Design review of a minibinder for a Nitrososphaerota methyltransferase domain-containing protein

A tryptophan in a loop, with its broad aromatic ring, was the landmark of this site on a methyltransferase domain-containing protein from Nitrososphaerota. The binder was a helical miniprotein of 65 residues. All structures and binding effects described here were computed, and none was measured in a laboratory.

Target sequence, possibly one domain of the protein: MTFSNKWDTCYKNKTHSMNNWPFSDLVSYVMRFSKPGKSKIRVLELGCGSGANIPFFLSLNAEYFGIDGSKTTIRKLKKKYPMLKNNIVVGDFTKELPFQKKFDLIVDRASINHNPTNGIKKCLDLVHQKLKTNGKFIGIDWFSTRDIGYKSGRKTNDIFTKSYVGGRYYGVSKIHFNNEKHLLNLLKNFKILCLDEKIYKSIIPIKNKTIAVWNIVAQKS

Starting binder: MNKILDFLEEAAKRGSIDTFAAIFNYLINDGGKEFPPTKEEWDELEDIVKKYYPDSDFLEKLRSR

In silico complex, binder last:
Amino acid sequence: MTFSNKWDTCYKNKTHSMNNWPFSDLVSYVMRFSKPGKSKIRVLELGCGSGANIPFFLSLNAEYFGIDGSKTTIRKLKKKYPMLKNNIVVGDFTKELPFQKKFDLIVDRASINHNPTNGIKKCLDLVHQKLKTNGKFIGIDWFSTRDIGYKSGRKTNDIFTKSYVGGRYYGVSKIHFNNEKHLLNLLKNFKILCLDEKIYKSIIPIKNKTIAVWNIVAQKS
Amino acid sequence: MNKILDFLEEAAKRGSIDTFAAIFNYLINDGGKEFPPTKEEWDELEDIVKKYYPDSDFLEKLRSR
């Protein structure tokens, strides 16, 4: 059977869906810190995107909820996961989390980092409100100020937020970077259970290209 | 438990060893103590390890749990 132009178009248009597998650090930190057992957990994902992490949460028999700013993305997810159609919404998680329920677990993988400090503070206040007592927030791949993009970005009003106009970094126009002191301040209303900085330094082909991110776990007391 | 083992096998098929290890370690430690897999589920996990990771220490860890 030969590939047709129709199949080639599907593969080209499906480049993002070919990456639709859960992020390993998200899986690792959820298993280590949420310790899912026989009790069904209620989970909210901030910036659910193409739904890459949904298969993992479904494998845990979790009650999954998601929020994303893209109407197109949410429409596609509701079609792909009809059982979740009432649980995933279009919205801005820096302004509201429009769910009546509270959550055992709220996760973010590299979505909150497109906001300045005041937006992130508002989001984390909402996260704190929507967590059950002893519920956890897990943030994965939050950029570090040690990342090479921190120096190369254009300054904004916020020293932790850089813009990338004309020359895009990771395909985005704005990235928020964190150091330890800044994270401690952002998470001051939580009990911090884990604060890991992951640093990758390339030697070849580009010497001293540094990729640096934080993985964090915070608990509502 | 069958859903998590199906996902674990898919992780193995994809070569996602970090994802596999995260779930495997949960099962043999914390999850296995509070809500232990059945004998049949432990046998299924052993079969998955033998099929996808025959040269790893996962099998030894599983048998010594």

In the starting model, the binder's Phe7, Glu10, Ala11 and Arg14, all in its first helix, gathered around the target's Trp21, and Ser16 hydrogen-bonded to it from a loop. The second helix lay along the target's Val27, Ser28 and Met31 and reached its loop from Lys35 to Lys38. Each variant below carried substitutions in the binder and was compared with the current lead, initially the starting design.

The variant K3D+S16T was expected to be a much weaker binder. Lys3, in the first helix, had rested against the target's Ser59, and Ser16 had hydrogen-bonded to Trp21. Aspartate shortened the first side chain and reversed its charge, while threonine kept a hydroxyl but added a branch. No reliable bound structure emerged, and either substitution could have been responsible.

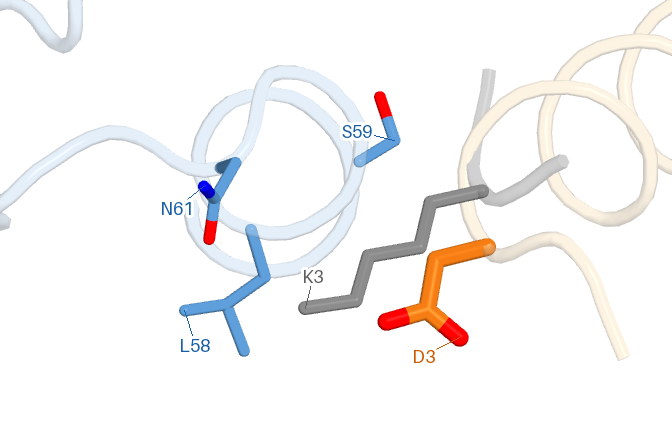
K3D overlaid on the earlier pose near target Leu58, Ser59 and Asn61, with the old side chain gray, the new one orange and target residues blue. Throughout, dashed lines are the polar contacts of just the one model drawn; only those that persist from model to model count as bonds in the text.

Predicted binding was sharply reduced by F7Q+F35L, which could not be placed on the target with confidence. Phe7 had nestled among the target's Trp21, Pro22, Pro55, Phe56 and Ser59, and Phe35, in the second helix, had leaned on target Lys38. Polar glutamine probably suited the largely hydrophobic patch poorly, although the leucine may have contributed.

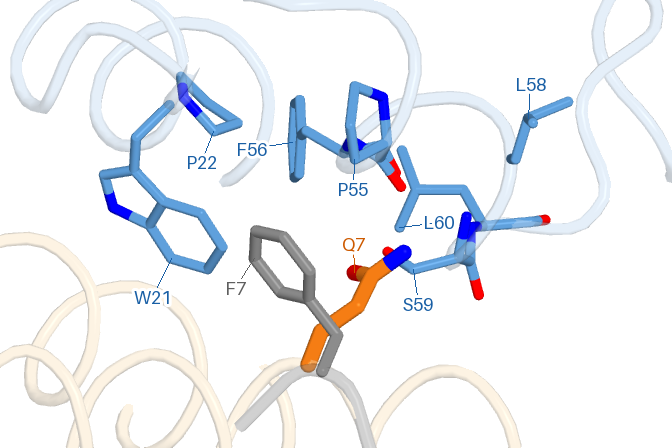
F7Q overlaid on the earlier pose, with target Trp21, Pro22, Pro55, Phe56 and Ser59.

With E34K alone, predicted binding was greatly reduced. Glu34, in the second helix, had only grazed the target's Lys38, yet the variant had no dependable pose. A positive charge beside a loop bearing Lys35 and Lys38 may have been repelled.

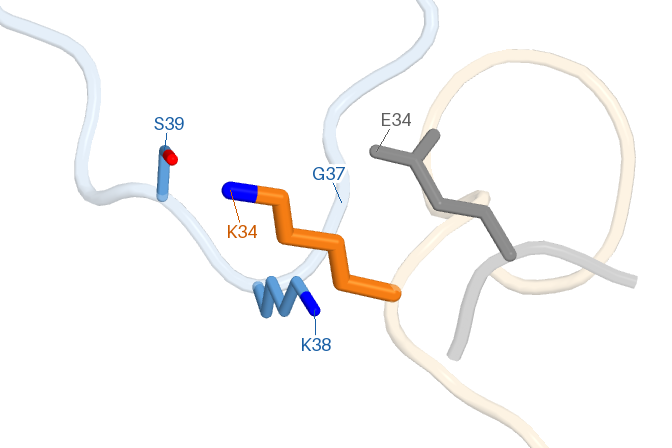
E34K overlaid on the earlier pose beside target Gly37, Lys38 and Ser39.

F7N+F35D was expected to bind far more weakly, and its placement was uncertain. Small polar side chains replaced the rings that had met the target's Trp21 patch and Lys38. Aspartate could in principle have paired with that lysine, but any such benefit failed to offset the loss of hydrophobic surface.

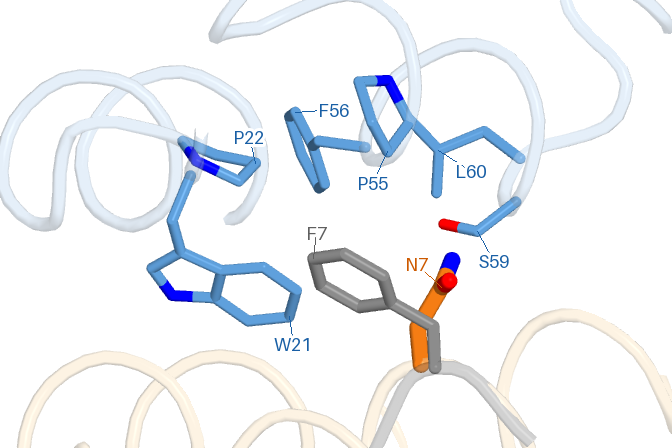
F7N overlaid on the earlier pose among target Trp21, Pro22, Pro55 and Phe56.

The single substitution I4H greatly reduced predicted binding and left no convincing complex. Ile4, in the first helix, had only brushed the target's Ser59 and Leu60, so lost contacts explained little. A polar ring may have fitted badly near Leu60 or disturbed the binder's own packing.

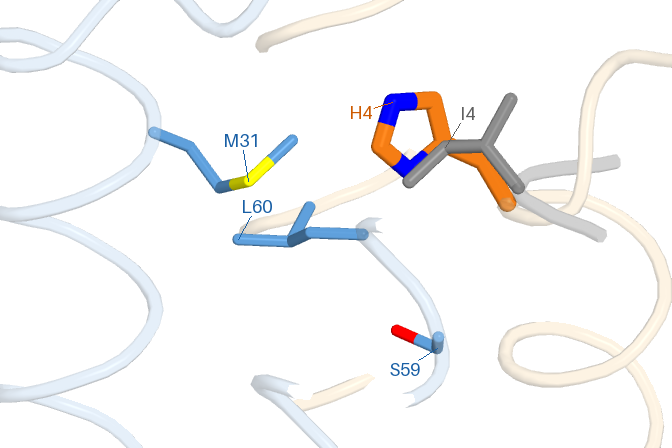
I4H near target Met31, Ser59 and Leu60.

R14E+A22K gave what was expected to be a much weaker binder, with no trustworthy pose. Arg14 had lain against the target's Trp21, and Ala22, in the second helix, against Ser28. Glutamate removed a long cationic side chain of the kind that suits an aromatic face, while lysine may have crowded a close approach between helices. The two effects could not be separated.

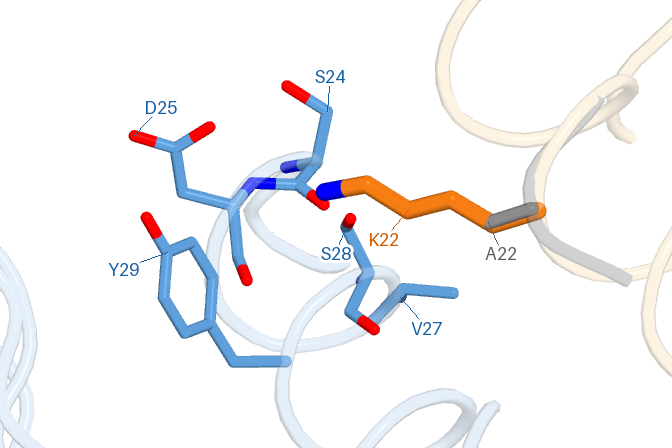
A22K overlaid on the earlier pose near target Ser24, Val27 and Ser28.

Predicted binding was improved by I4L+F35M, which became the current lead. Where Ile4 had scarcely reached the target, Leu4 formed a backbone-to-backbone hydrogen bond with Ser59. Met35 lay against target Gly37, whereas Phe35 had met Lys38, and the binder's Ser16 added packing on Trp21. Helix-friendly leucine and flexible methionine may have let the binder settle closer, though neither was tested alone.

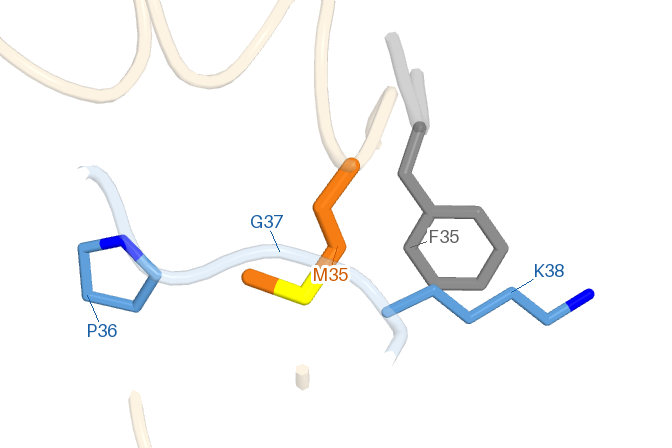
F35M beside target Pro36, Gly37 and Lys38.

For I23V+Y26N, predicted binding was severely reduced, and the model could not settle on a pose. Both positions lay in the second helix. Ile23 had touched the target's Val27, while Tyr26 had covered Met31, Lys35 and Pro36 and hydrogen-bonded to the Pro36 backbone. Asparagine was probably too short to do the tyrosine's work, though valine also trimmed the interface.

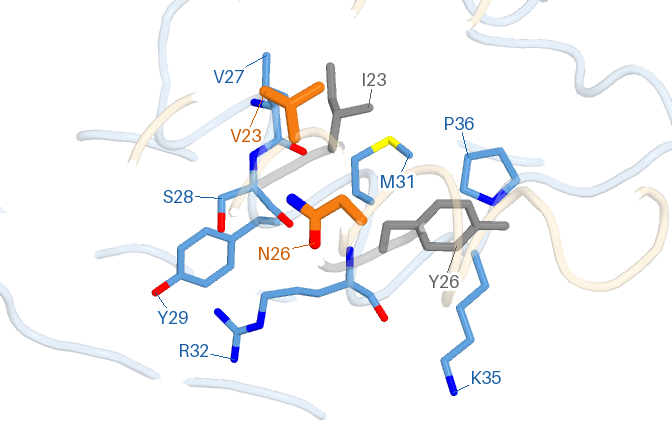
Y26N and I23V overlaid on the earlier pose, with target Val27, Met31, Lys35 and Pro36.

K3I+D18N was expected to be a weaker binder than the current lead. Ile3 rested on the target's Ser59 as lysine had, and Asn18, in the second helix, skimmed Ser24 as aspartate had. The binder's Asp30 even gained a salt bridge to target Lys35, so the contacts did not explain the decline.

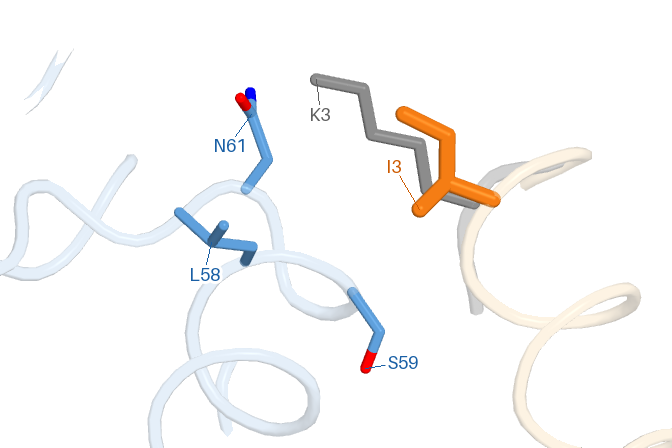
K3I beside target Leu58, Ser59 and Asn61.

T19R caused a large reduction in predicted binding. Thr19, in the second helix, had sat against the target's Val27, and with arginine there the binder had no well-defined placement. A long, charged side chain was probably too much for this tight, partly hydrophobic spot.

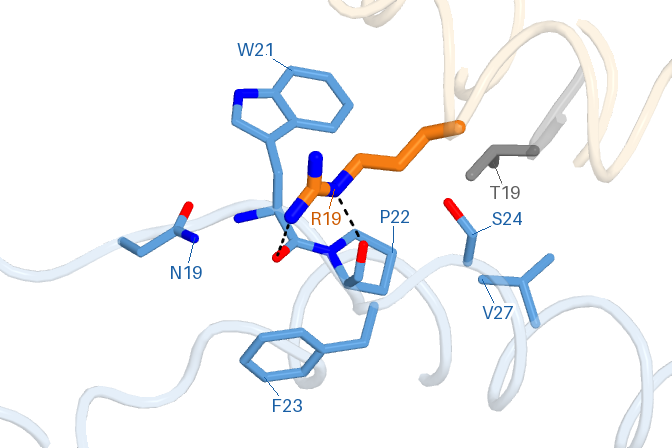
T19R near target Trp21, Pro22, Ser24 and Val27.

The variant P37F was expected to be a much stronger binder and took over as the current lead. Neither proline nor phenylalanine at this binder loop position made lasting contact with the target. Elsewhere, Ile23 gained packing on target Phe56, Tyr26 a hydrogen bond to the target's Lys35 backbone, and Glu34 a backbone-to-backbone hydrogen bond with Lys38. The effect was presumably indirect, perhaps because the loop relaxed without proline or the new ring steadied the fold.

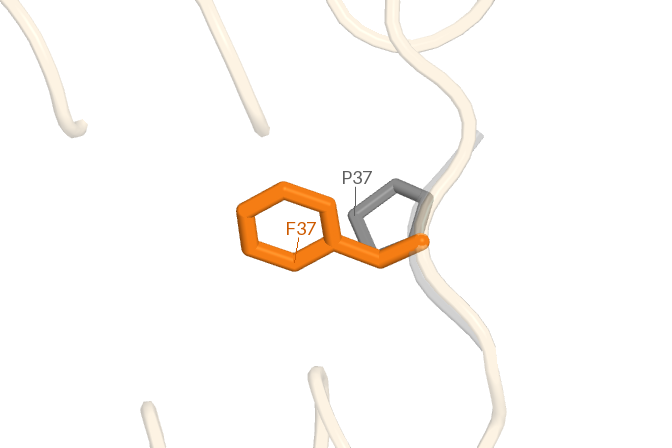
P37F with the old binder overlaid on the new pose and no target residue near enough to draw.

With T19I+P36E, predicted binding was improved, and both substitutions were carried into the current lead. Ile19 kept threonine's contact with the target's Val27 and also reached Trp21, Pro22 and Ser24, as suited a similarly branched but nonpolar side chain. In the binder's loop, Glu36 kept proline's packing on target Lys38 and added a salt bridge to it. Leu4 also gained contact with target Leu60. Either substitution, or both, could have supplied the benefit.

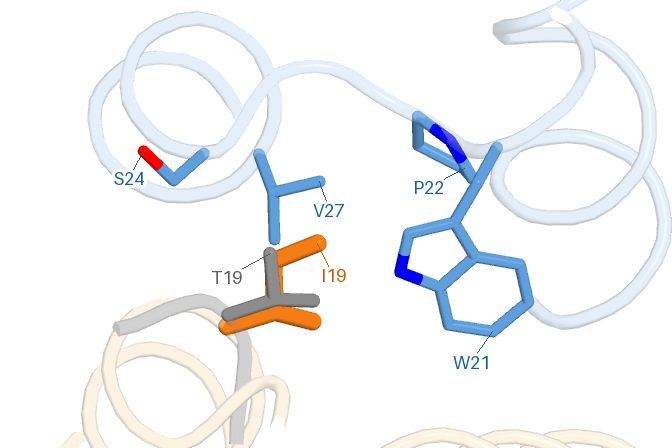
T19I among target Trp21, Pro22, Ser24 and Val27.

I19F was expected to make a far weaker binder. The ring still met the target's Trp21, Pro22 and Ser24, but it touched Phe23 and gave up Val27. Together with T19R, this suggested that the position had room only for a compact side chain, however hydrophobic a larger one might be.

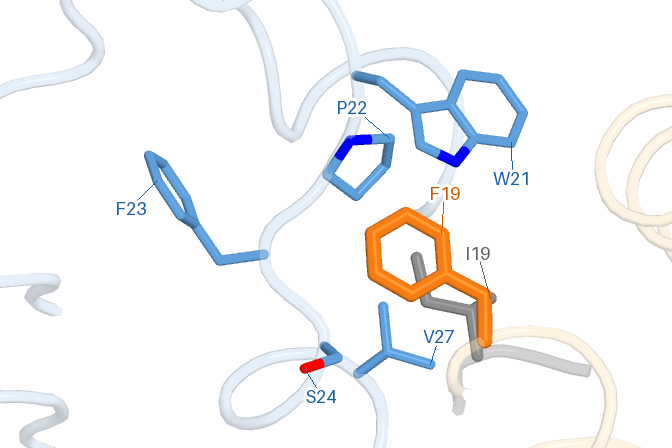
I19F among target Trp21, Pro22, Phe23, Ser24 and Val27.

Predicted binding was heavily reduced with R14N+M35A. Arginine's packing on the target's Trp21 dwindled to asparagine's faint contact with Ser17 and Trp21. Met35 had covered target Pro36 and Gly37, whereas alanine merely grazed Lys38. The hydrogen bonds from Tyr26 and Glu34 to the target's Lys35 and Lys38 backbones also disappeared. Shortening both side chains apparently loosened both ends of the interface, in unknown proportions.

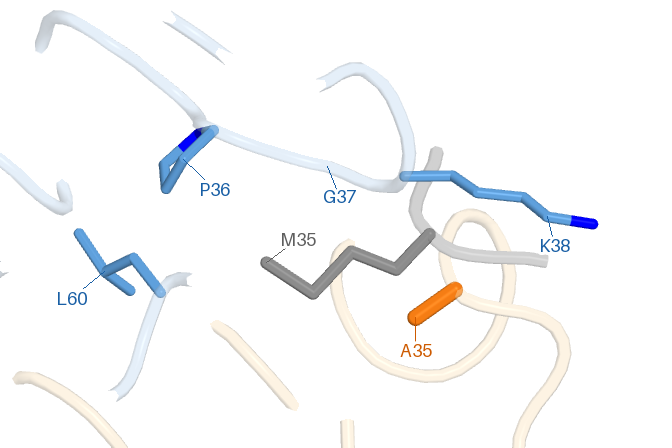
M35A near target Pro36, Gly37, Lys38 and Leu60.

A11S+D30E left predicted binding essentially unchanged, and the current lead stayed. Ser11 hydrogen-bonded to the target's Trp21, where alanine had packed, but Ser16 lost its own bond to that residue and Ile19 its contact. In the second helix, Glu30 reached target Lys35 with packing and a salt bridge, which Asp30 had not held in the current lead. Gains and losses seemed to cancel.

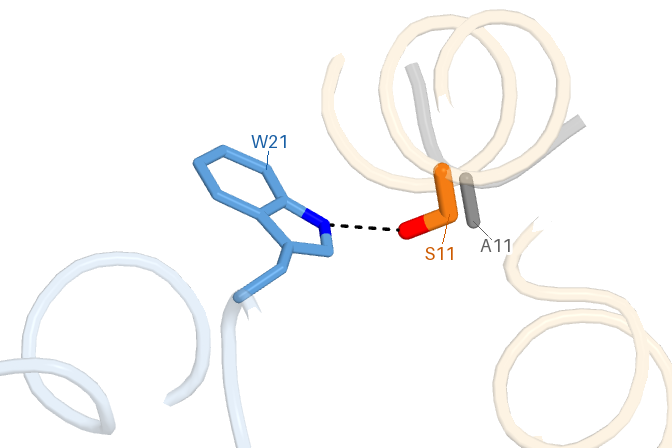
A11S beside target Trp21.

I23V+E44R was expected to bind about as well as the current lead and was not kept. Val23 retained isoleucine's contact with the target's Met31 but lost Val27. Position 44, in the third helix, had no consistent target contact with either side chain. The tolerance of valine here pointed to Y26N as the likelier cause of the earlier I23V+Y26N loss, although the surrounding sequence differed.

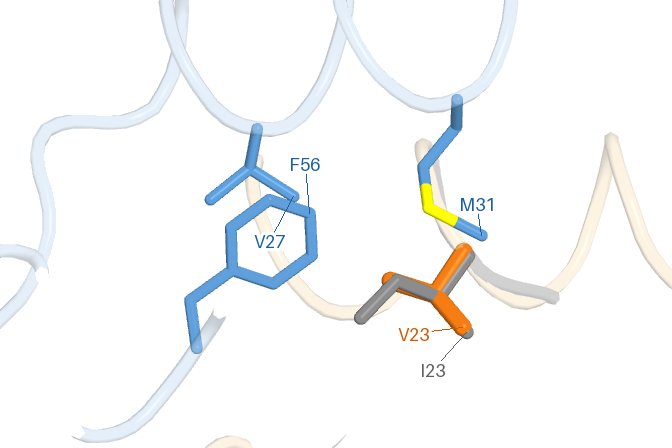
I23V near target Val27, Met31 and Phe56.

With A11S+E34N, predicted binding was about the same, so the current lead was retained. Ser11 again hydrogen-bonded to the target's Trp21 while Ser16 lost its bond and Ile19 its contact there, and Leu4 slipped off target Leu60. Asn34 preserved glutamate's backbone hydrogen bond with target Lys38, suggesting that this position did not need a negative charge.

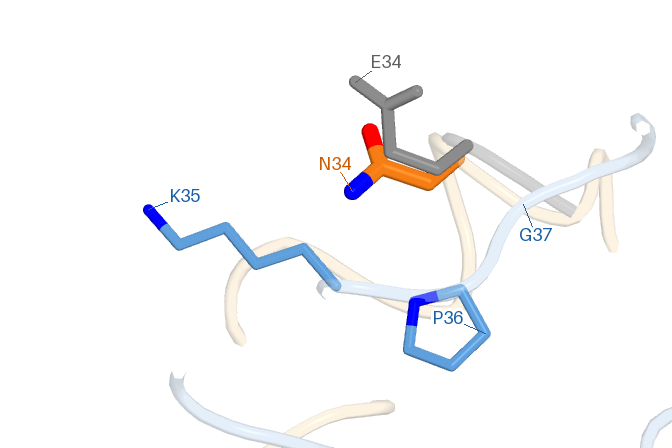
E34N near target Lys35, Pro36 and Gly37.

The best design overall carried I4L+T19I+F35M+P36E+P37F. It had a confidently modelled interface and was expected to be a much stronger binder than the starting design.

Final binder: MNKLLDFLEEAAKRGSIDIFAAIFNYLINDGGKEMEFTKEEWDELEDIVKKYYPDSDFLEKLRSR

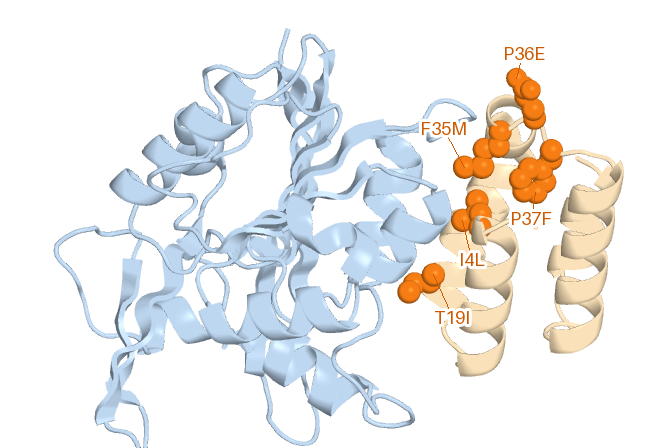
The whole final complex, with the target pale blue, the binder pale orange and the side chains that differ from the start as orange spheres.

Taken together, the predictions favored a binder that enclosed the target's Trp21 and the hydrophobic surface beside it. That meant an aromatic ring at binder position 7, a long arginine at 14, a small residue at 11, a hydrogen-bonding serine at 16 and a compact, branched side chain at 19, best isoleucine. Leucine at 4 suited the target's Ser59 and Leu60, while alanine at 22 and isoleucine or valine at 23 suited the helix bearing Ser28 and Met31. Along the target's lysine-bearing loop, the models favored tyrosine at binder position 26, glutamate or asparagine at 34, methionine at 35 and glutamate at 36. Behind these, phenylalanine at 37 was strongly preferred to proline despite lying off the interface.

The clearest things to avoid, each tested alone, were histidine at 4, arginine or phenylalanine at 19 and lysine at 34. Polar replacements for Phe7, shorter side chains at 14 or 26, lysine at 22 and replacements for Lys3 were also disfavored, though only in paired substitutions. Extra polar contacts from positions 11 and 30 brought no net predicted gain.